# An antibody Fv against ATP synthase subunit delta

An arginine stands out in a loop of ATP synthase subunit delta from Pseudomonadota, a positive charge at a site otherwise marked by aspartates and a hydrophobic helical patch. All structures and outcomes described here are computed rather than measured, so real binding may differ.

Target sequence: MSELITLARPYAKAAFEFAKSESAVDQWSKDLLVAAGLAQDEQILNYFSRPDVLDDDLVQLVSGKNGSEHYQNFVRMLVENDRLSLLPEVAELYQFYLEQDSQSLTVDVYSAVELTDTQKQAMTAALSKRTGKQISLQTHIDENMMGGARIHCGDLVIDGTLRGKINRLKTQLFN

Starting antibody: VH: QVQLVQSGAEVKKPGASVKVSCKAFGYTFTDYNMHWVRQAPGQGLEWVGWINPKSGKTNYAQKFQGRVTMTRDTSISTAYMELSRLRSDDTAVYYCARPRRYPGAFIIWGQGTMVTVSS VL: DIQMTQSPSSVSASVGDRVTIACRASESVYSFLNWYQQRPGKAPQLLIYAASDLHSGVPSRFSGSGSGTDFTLTINSLQPEDFATYYCQQDLRLPLTFGGGTKLEIK

The two are predicted to dock like this:
């Protein structure tokens, strides 16, 4: 369960829509990666908490010297709502929305035993019909499963299990 | 012209209190934090603490906790630092300093107020 | 607390010389490092902020470098007005702390 992902989702969606409206989706992706890195450093997080640091000063730190005005306004929204600590989750979800916007969609499938080619083809066809996109399956064996399959399609959890955990070591699920 | 003007020199006995004022000119007083830094004769600089003039919130170096009080009067754009239970090693020049906006740094300094504590 | 160590504590130099002053933090301060100049009997004045950014109005003969724990202030071609005491200061974490100072004296 990730309460942080739930809290971060509206911010990540807003960021993606702002970046898309500016035709700056790739630049915002780079900016958010830097900001997420800052938010994962304990000493920098302590700086965020400093009582003498003004909100506008936090905005300049996080957005950097070269951040666009709209990106700075997005960061300001996080500052005003005390959400800078969500930047790692925001960056992760932003990347998911970037991938979802493409013509193709990567889907992670977890199963106890390796899927047959027939099962993969049927799953690809069903997911393609549901999403309207070209599907690229990435299959994973999870020996701890008792059976069935778990499908992770970006922000959607089809088997009802939320597996998206925000972990610096585990974000590879989206890559 | 942006400047900070401090009250005049003080001579105090051990155990007394001193209150130094710092009046701001040429900028919106409530838009910037105010810090206090001291310098003993022949010594380096030592941070004492800060006040947010808008909220009145303060934070003090642990060395001064319990002896220092920082206040302000926004109607006259003036910050104050009061140090109680003075000791001889509190003899120093006391500066008020205003940071720039991020990245921080003390760009505006008062002229300093000499506080001498002697018996 | 983050301890700041400056070296040398003093240096003698002539007009036209190049001088370097070192500052070391006890833990990483990233680029949250400022340099001040203090002339005798005067308040300190900002020279450099964010390790390397020159404050408005400061002559280009001053430069700062470094990040993390090791920082350097360089003065190229000393002028008579540069004979003063120089302080580094970390601005990452409260309490804010200063180096012990480096006194630059005329030879």
């Amino acid at each position: 369960m990730s309460e942080l992902i739930t809290l971060a989702r509206p911010y990540a969606k807003a960021a993606f829509e702002f970046a898309k409206s500016e035709s700056a989706v790739d630049q915002w992706s780079k900016d958010l990666l830097v900001a997420a890195g800052l938010a994962q450093d304990e000493q920098i997080l302590n700086y965020f908490s400093r009582p003498d640091v003004l909100d506008d000063d936090l905005v300049q730190l996080v957005s950097g010297k070269n951040g666009s005005e709209h990106y700075q306004n997005f960061v300001r929204m996080l500052v005003e709502n005390d959400r800078l600590s969500l930047l790692p989750e925001v960056a992760e979800l932003y990347q998911f929305y970037l991938e979802q916007d493409s013509q193709s969609l990567t889907v992670d499938v977890y199963s106890a035993v390796e899927l047959t080619d027939t099962q993969k083809q049927a799953m690809t066809a069903a997911l393609s019909k549901r999403t309207g996109k070209q599907i690229s399956l990435q299959t994973h064996i999870d020996e701890n499963m008792m059976g069935g399959a778990r499908i992770h399609c970006g922000d959607l959890v089809i088997d009802g299990t939320l597996r998206g955990k925000i972990n610096r070591l585990k974000t590879q699920l989206f890559n | 012209q942006v400047q900070l003007v401090q009250s005049g020199a003080e001579v105090k006995k051990p155990g007394a209190s001193v209150k130094v004022s710092c009046k701001a000119f040429g900028y919106t007083f409530t838009d910037y934090n105010m810090h206090w830094v001291r310098q003993a004769p022949g010594q380096g600089l030592e941070w004492v603490g800060w006040i947010n003039p808008k909220s009145g919130k303060t934070n003090y170096a642990q060395k001064f906790q319990g002896r220092v009080t920082m206040t302000r009067d926004t109607s006259i754009s003036t910050a104050y630092m009061e140090l109680s239970r003075l000791r001889s090693d509190d003899t120093a020049v006391y500066y008020c300093a205003r940071p720039r906006r991020y990245p921080g740094a003390f760009i505006i300094w008062g002229q300093g107020t000499m506080v001498t504590v002697s018996s | 607390d983050i301890q700041m160590t400056q070296s040398p504590s003093s240096v003698s130099a002539s007009v036209g010389d190049r001088v370097t002053i070192a500052c070391r933090a006890s833990e990483s301060v990233y680029s949250f490092l400022n340099w001040y100049q203090q002339r005798p009997g005067k308040a300190p004045q900002l020279l450099i902020y964010a390790a390397s950014d020159l404050h408005s109005g400061v002559p280009s003969r001053f430069s700062g470098s470094g990040s993390g724990t090791d920082f350097t202030l360089t003065i190229n071609s000393l002028q008579p007005e540069d004979f003063a005491t120089y302080y580094c200061q970390q601005d990452l974490r409260l309490p804010l702390t200063f180096g012990g100072g480096t006194k630059l004296e005329i030879k």

Numbering is sequential along each chain, and antibody residues are labelled heavy or light. At the start, light D91 forms a salt bridge with that arginine, target R50. Heavy W50 and light L94 lie against target P51 and D52, while heavy Y102 and light F32 both meet target Y47. Each step mutates the parent sequence, meaning the best design so far.

## CDR-L1 and the heavy-chain periphery

Step 1. Light Y30 hydrogen-bonds to target D41 and rests against D41 and I44. What does light Y30I do?

Prediction: The modelled interface improves greatly, and the variant becomes the parent sequence. Light I30 touches only target I44, and light F32 gains I44 while losing L61. Contacts from light E27 to target Q43 and from heavy R101 to target L54 also go. A compact hydrophobic side chain probably fits beside target I44 well enough to outweigh the lost hydrogen bonds.

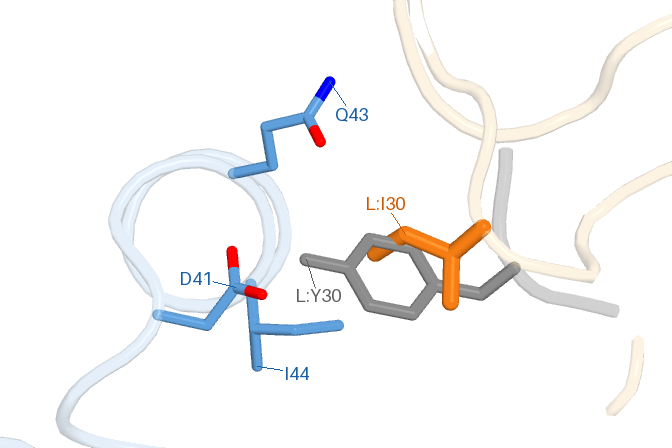
Light Y30I, with the old side chain gray, the new one orange, and target D41, Q43 and I44 blue. Here and below, any dashes link polar atoms that lie close in one sampled model; only those that persist from model to model count as bonds in the text.

Step 2. Neither heavy M34 in CDR-H1 nor heavy T58 in CDR-H2 has a steady target contact. How does heavy M34I + T58S fare?

Prediction: It outperforms the parent sequence in silico, and both mutations are kept. Neither new residue engages the target, so contacts do not explain the gain.

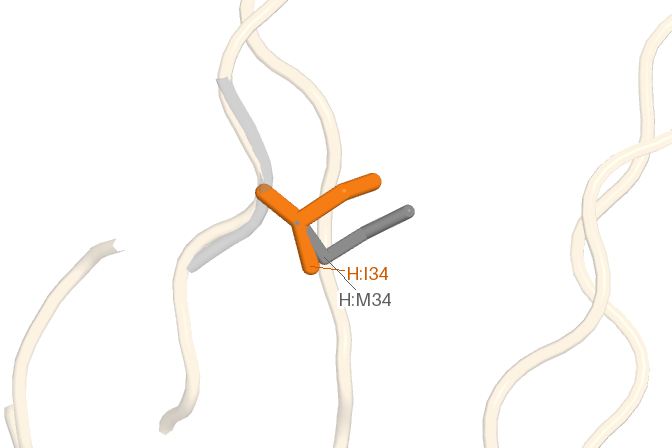
Heavy M34I, with no target residue near enough to draw.

## CDR-L3 and the arginine loop

Step 3. Heavy G104 makes no lasting contact, while light L92 lies against target Q43 and Y47 and hydrogen-bonds to R50 through its backbone. What follows from heavy G104L + light L92M?

Prediction: Computed binding goes up, and the pair joins the parent sequence. Light M92 keeps the leucine's contacts, heavy L104 reaches target D57, and heavy R101 gains a salt bridge to that aspartate. Fuller packing may be the reason, though neither mutation can be credited alone.

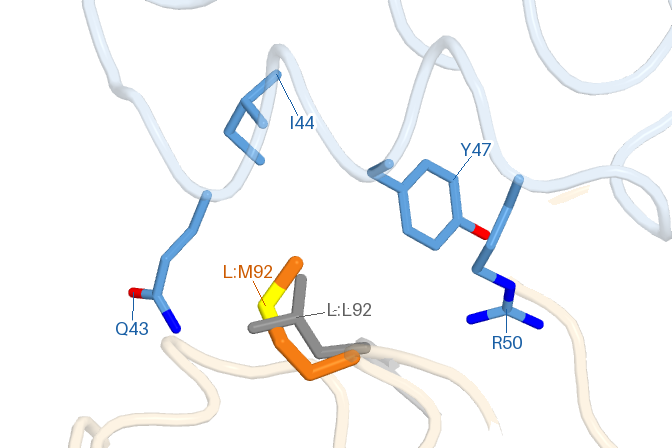
Light L92M beside target Q43, I44, Y47 and R50.

Step 4. Heavy N33 hydrogen-bonds to the backbone of target D52, and light M92 contacts target Q43, Y47 and R50. What is the effect of heavy N33S + light M92V?

Prediction: The modelled interface deteriorates sharply, so the parent sequence stays. Heavy S33 only grazes target D52 and L54, and light V92 trades the methionine's contacts for a backbone hydrogen bond to target N46. Valine may be too short to span target Q43 and Y47, although the serine could contribute.

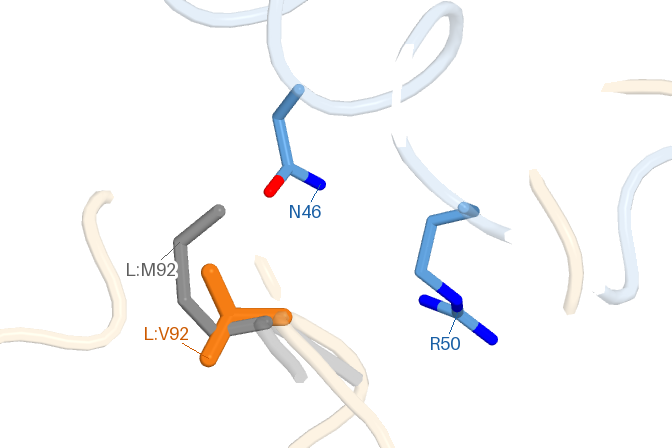
Light M92V near target N46 and R50, with the old binder laid onto the new pose.

Step 5. Light D91 holds target R50 by a salt bridge and a backbone hydrogen bond. What happens with light D91I?

Prediction: Computed binding goes down steeply, and the mutation is dropped. The backbone bond survives, but the salt bridge is gone, as is the one between heavy R101 and target D57. This single change suggests that the target arginine needs a negatively charged partner.

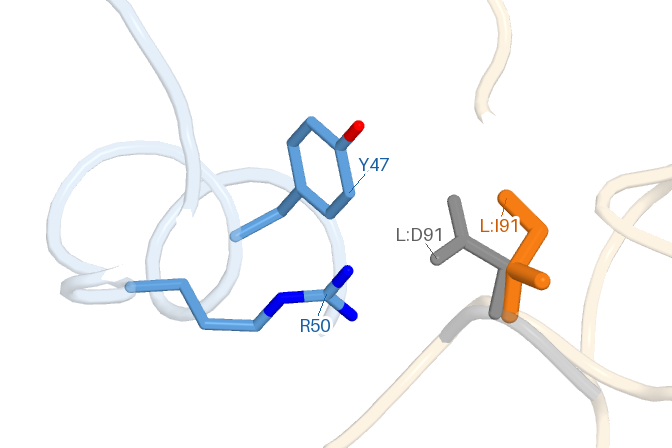
Light D91I with target Y47 and R50.

## CDR-H3 and the acidic helix

Step 6. Heavy Y102 packs against target Y47, D57, Q60 and L61, with a backbone hydrogen bond to D57, while light M92 spans target Q43 and Y47. How does heavy Y102W + light M92L compare?

Prediction: The two designs are about level in silico, and the parent sequence stands. Heavy W102 reproduces the tyrosine's contacts, while light L92 keeps target Q43 and the backbone bond to R50 but loses Y47. Either large aromatic seems able to cover this patch from heavy position 102.

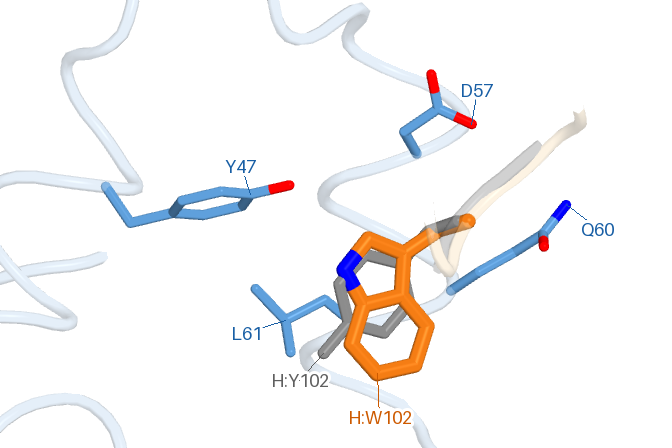
Heavy Y102W among target Y47, D57, Q60 and L61.

Step 7. Heavy R101 forms a salt bridge with target D57. What does heavy R101N do?

Prediction: Computed binding hardly moves, and the mutation is not kept. Heavy N101 only brushes target D57. The bridge apparently adds little, perhaps because water competes for both charges.

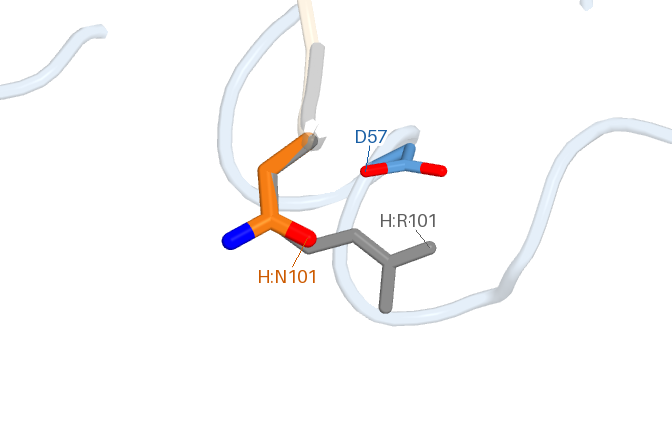
Heavy R101N near target D57, with the old binder laid onto the new pose.

Step 8. Heavy R100 makes faint contact with target D57, and light D91 pairs with target R50. What comes of heavy R100Y + light D91Y?

Prediction: The variant underperforms badly in silico and is set aside. It has no reliable modelled placement on the target, so new contacts cannot be read. Losing the aspartate is a plausible cause given step 5, but the heavy mutation may also matter.

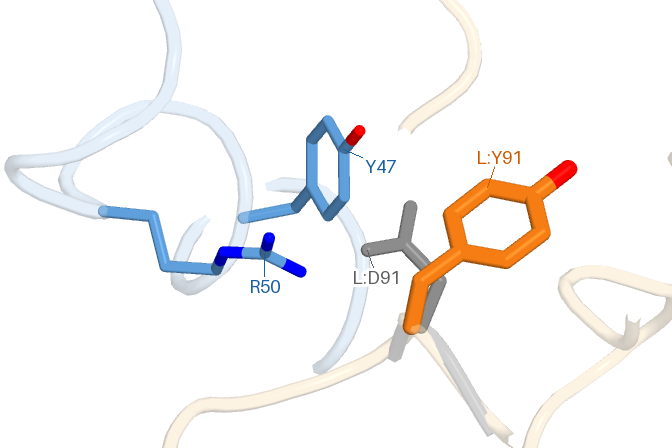
Light D91Y near target Y47 and R50, with the variant laid onto the earlier design's pose.

## The light chain around target Y47

Step 9. Light F32 sits against target I44 and Y47, and light D91 bridges to target R50. How does light F32M + D91W perform?

Prediction: The modelled interface deteriorates severely, and neither mutation is retained. Light W91 meets target Y47 and keeps the backbone bond to R50, without the salt bridge. Light M32 scarcely reaches target I44 or Y47, and light M92 loses Y47. The tryptophan's bulk probably cannot make up for the lost charge pairing and packing.

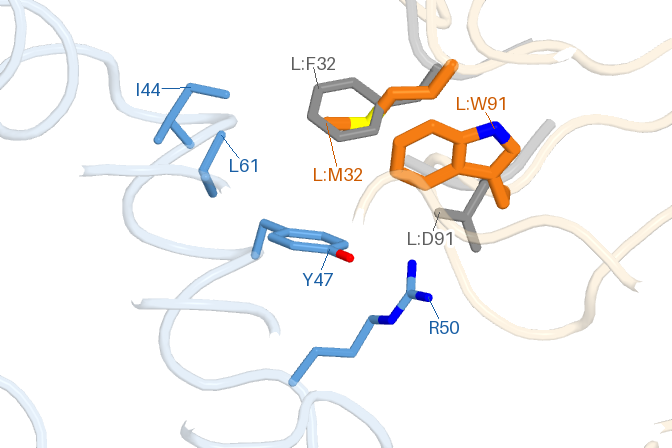
Light F32M + D91W with target I44, Y47, R50 and L61.

Step 10. Light F32 covers target I44 and Y47, whereas light L96 only skims target R50. What about light F32I + L96Q?

Prediction: Computed binding goes far down, leaving the parent sequence in place. Light I32 keeps target Y47 but loses I44, and light Q96 grazes target R50 and D52. Light D91 now lies close to the like charge of target D52. Thinner packing and repulsion could both contribute.

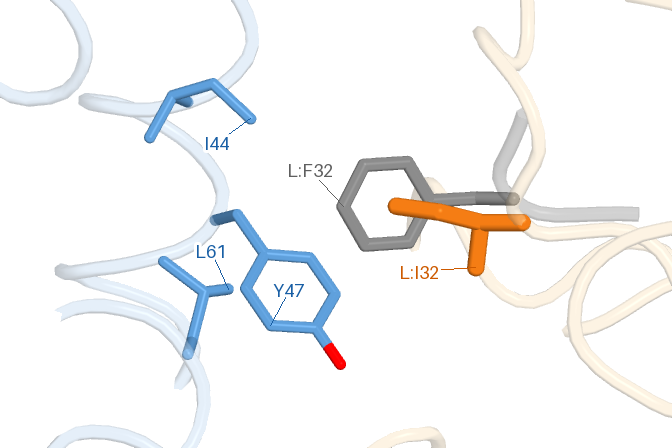
Light F32I beside target I44, Y47 and L61.

Step 11. Light R93 has only marginal contact with target R50. What does light R93Y change?

Prediction: The modelled interface is about as good as before, and the parent sequence stays. Light Y93 hydrogen-bonds to target Q43, light I30 also reaches Q43, and heavy R101 meets target D56. These added contacts appear to bring no net benefit.

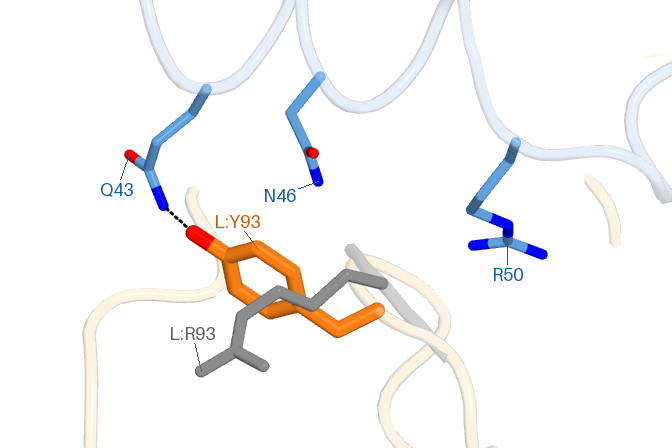
Light R93Y with target Q43, N46 and R50.

## The heavy-chain loops and CDR-L1

Step 12. Heavy R100 lightly touches target D57. What is the result of heavy R100A?

Prediction: It underperforms by a wide margin in silico and is discarded. Heavy A100 still grazes target D57, but heavy Y102 loses target Y47 and both its packing and backbone bond with D57. Heavy R101 now leans on target D56, D57 and Q60. The arginine may shape CDR-H3 so that heavy Y102 sits well, and its charge may suit this acidic surface.

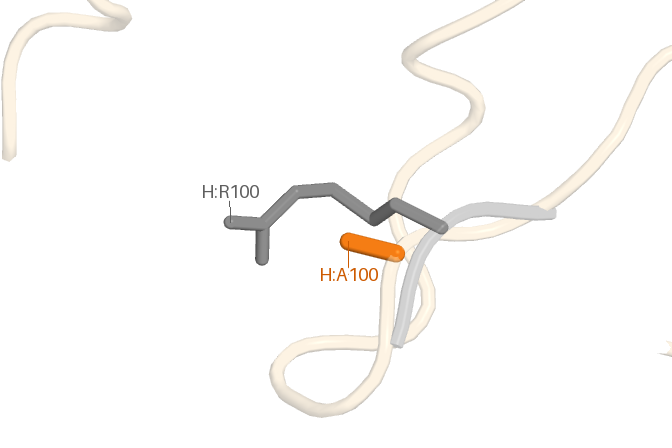
Heavy R100A, with no target residue close enough to show.

Step 13. Heavy Y32 just reaches target L54, and light I30 rests on target I44. How does heavy Y32I + light I30Y fare?

Prediction: Computed binding goes down markedly, so the pair is dropped. Heavy I32 remains in faint contact with target L54. Light Y30 lies against target Q43 instead of I44, light F32 also loses I44, and light S28 loses its backbone bond to target Q43. As in step 1, tyrosine seems a poor fit here, though the heavy mutation may share the blame.

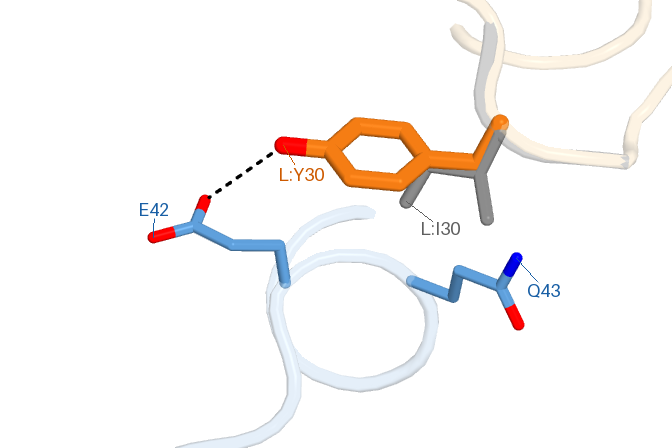
Light I30Y near target E42 and Q43, with the old binder laid onto the new pose.

Step 14. Heavy N33 bonds to the backbone of target D52, and the backbone of light S28 bonds to target Q43. What follows from heavy N33G + light S28I?

Prediction: Performance in silico is essentially unchanged, and the parent sequence is retained. Light I28 keeps the backbone bond, while heavy G33 loses its hydrogen bond and merely brushes target L54. New packing joins heavy W50 to target L54, heavy N59 to target P51 and heavy R101 to target D56, possibly offsetting the loss.

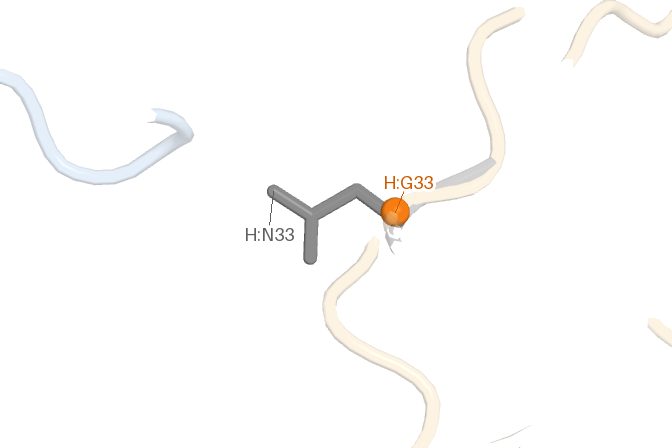
Heavy N33G, with the old binder laid onto the new pose and no target residue near enough to draw.

Step 15. Heavy N33 hydrogen-bonds to the target D52 backbone, and heavy L104 touches target D57. What does heavy N33Y + L104H do?

Prediction: The modelled interface deteriorates greatly, and both mutations are rejected. Heavy Y33 bonds to the backbone of target P51 and packs against P51 and D52. Heavy H104 contacts target V53 in place of D57, and light S28 gains a hydrogen bond to target Q43. The two rings may crowd the target loop, but the contacts do not settle the cause.

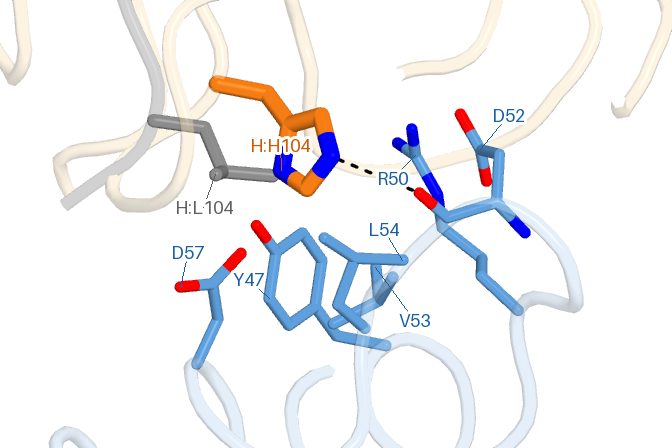
Heavy L104H with target Y47, R50, D52, V53, L54 and D57.

## The whole interface

The best design comes from step 3 and far outperforms the start in silico, with a confidently predicted interface. It carries heavy M34I + T58S + G104L and light Y30I + L92M.

Final antibody: VH: QVQLVQSGAEVKKPGASVKVSCKAFGYTFTDYNIHWVRQAPGQGLEWVGWINPKSGKSNYAQKFQGRVTMTRDTSISTAYMELSRLRSDDTAVYYCARPRRYPLAFIIWGQGTMVTVSS VL: DIQMTQSPSSVSASVGDRVTIACRASESVISFLNWYQQRPGKAPQLLIYAASDLHSGVPSRFSGSGSGTDFTLTINSLQPEDFATYYCQQDMRLPLTFGGGTKLEIK

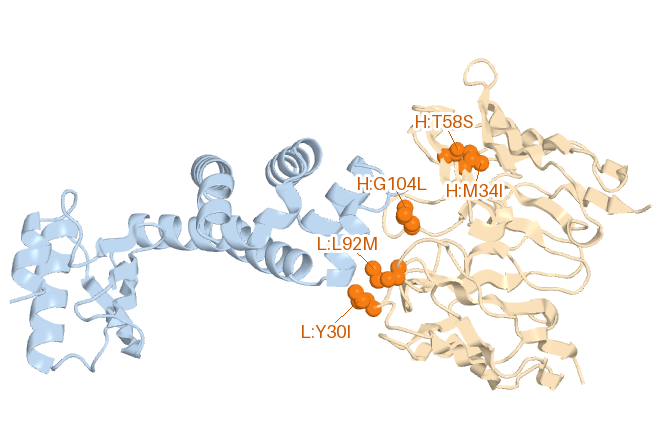
The final complex, with the target pale blue, the binder pale orange and side chains that differ from the start as orange spheres.

At the target loop, the predictions favor an aspartate at light 91 to pair with target R50, with heavy W50 and light L94 covering target P51 and D52. Along target Q43, I44 and Y47, they favor a compact hydrophobic residue at light 30, phenylalanine at light 32, and methionine or possibly leucine at light 92. Around target D57, they favor a large aromatic at heavy 102 and arginine at heavy 100, despite its slight contact. Leucine at heavy 104, isoleucine at heavy 34 and serine at heavy 58 are supported only through paired mutations.

Heavy 101 and light 93 each tolerate the replacement tried, and heavy 33 accepts glycine in one pairing. The predictions argue against removing the charge at light 91, trimming heavy R100 to alanine, or placing tyrosine at light 30. Less certainly, since these came in pairs, they disfavor nonaromatic residues at light 32, valine at light 92, and rings at heavy 33 and 104 together.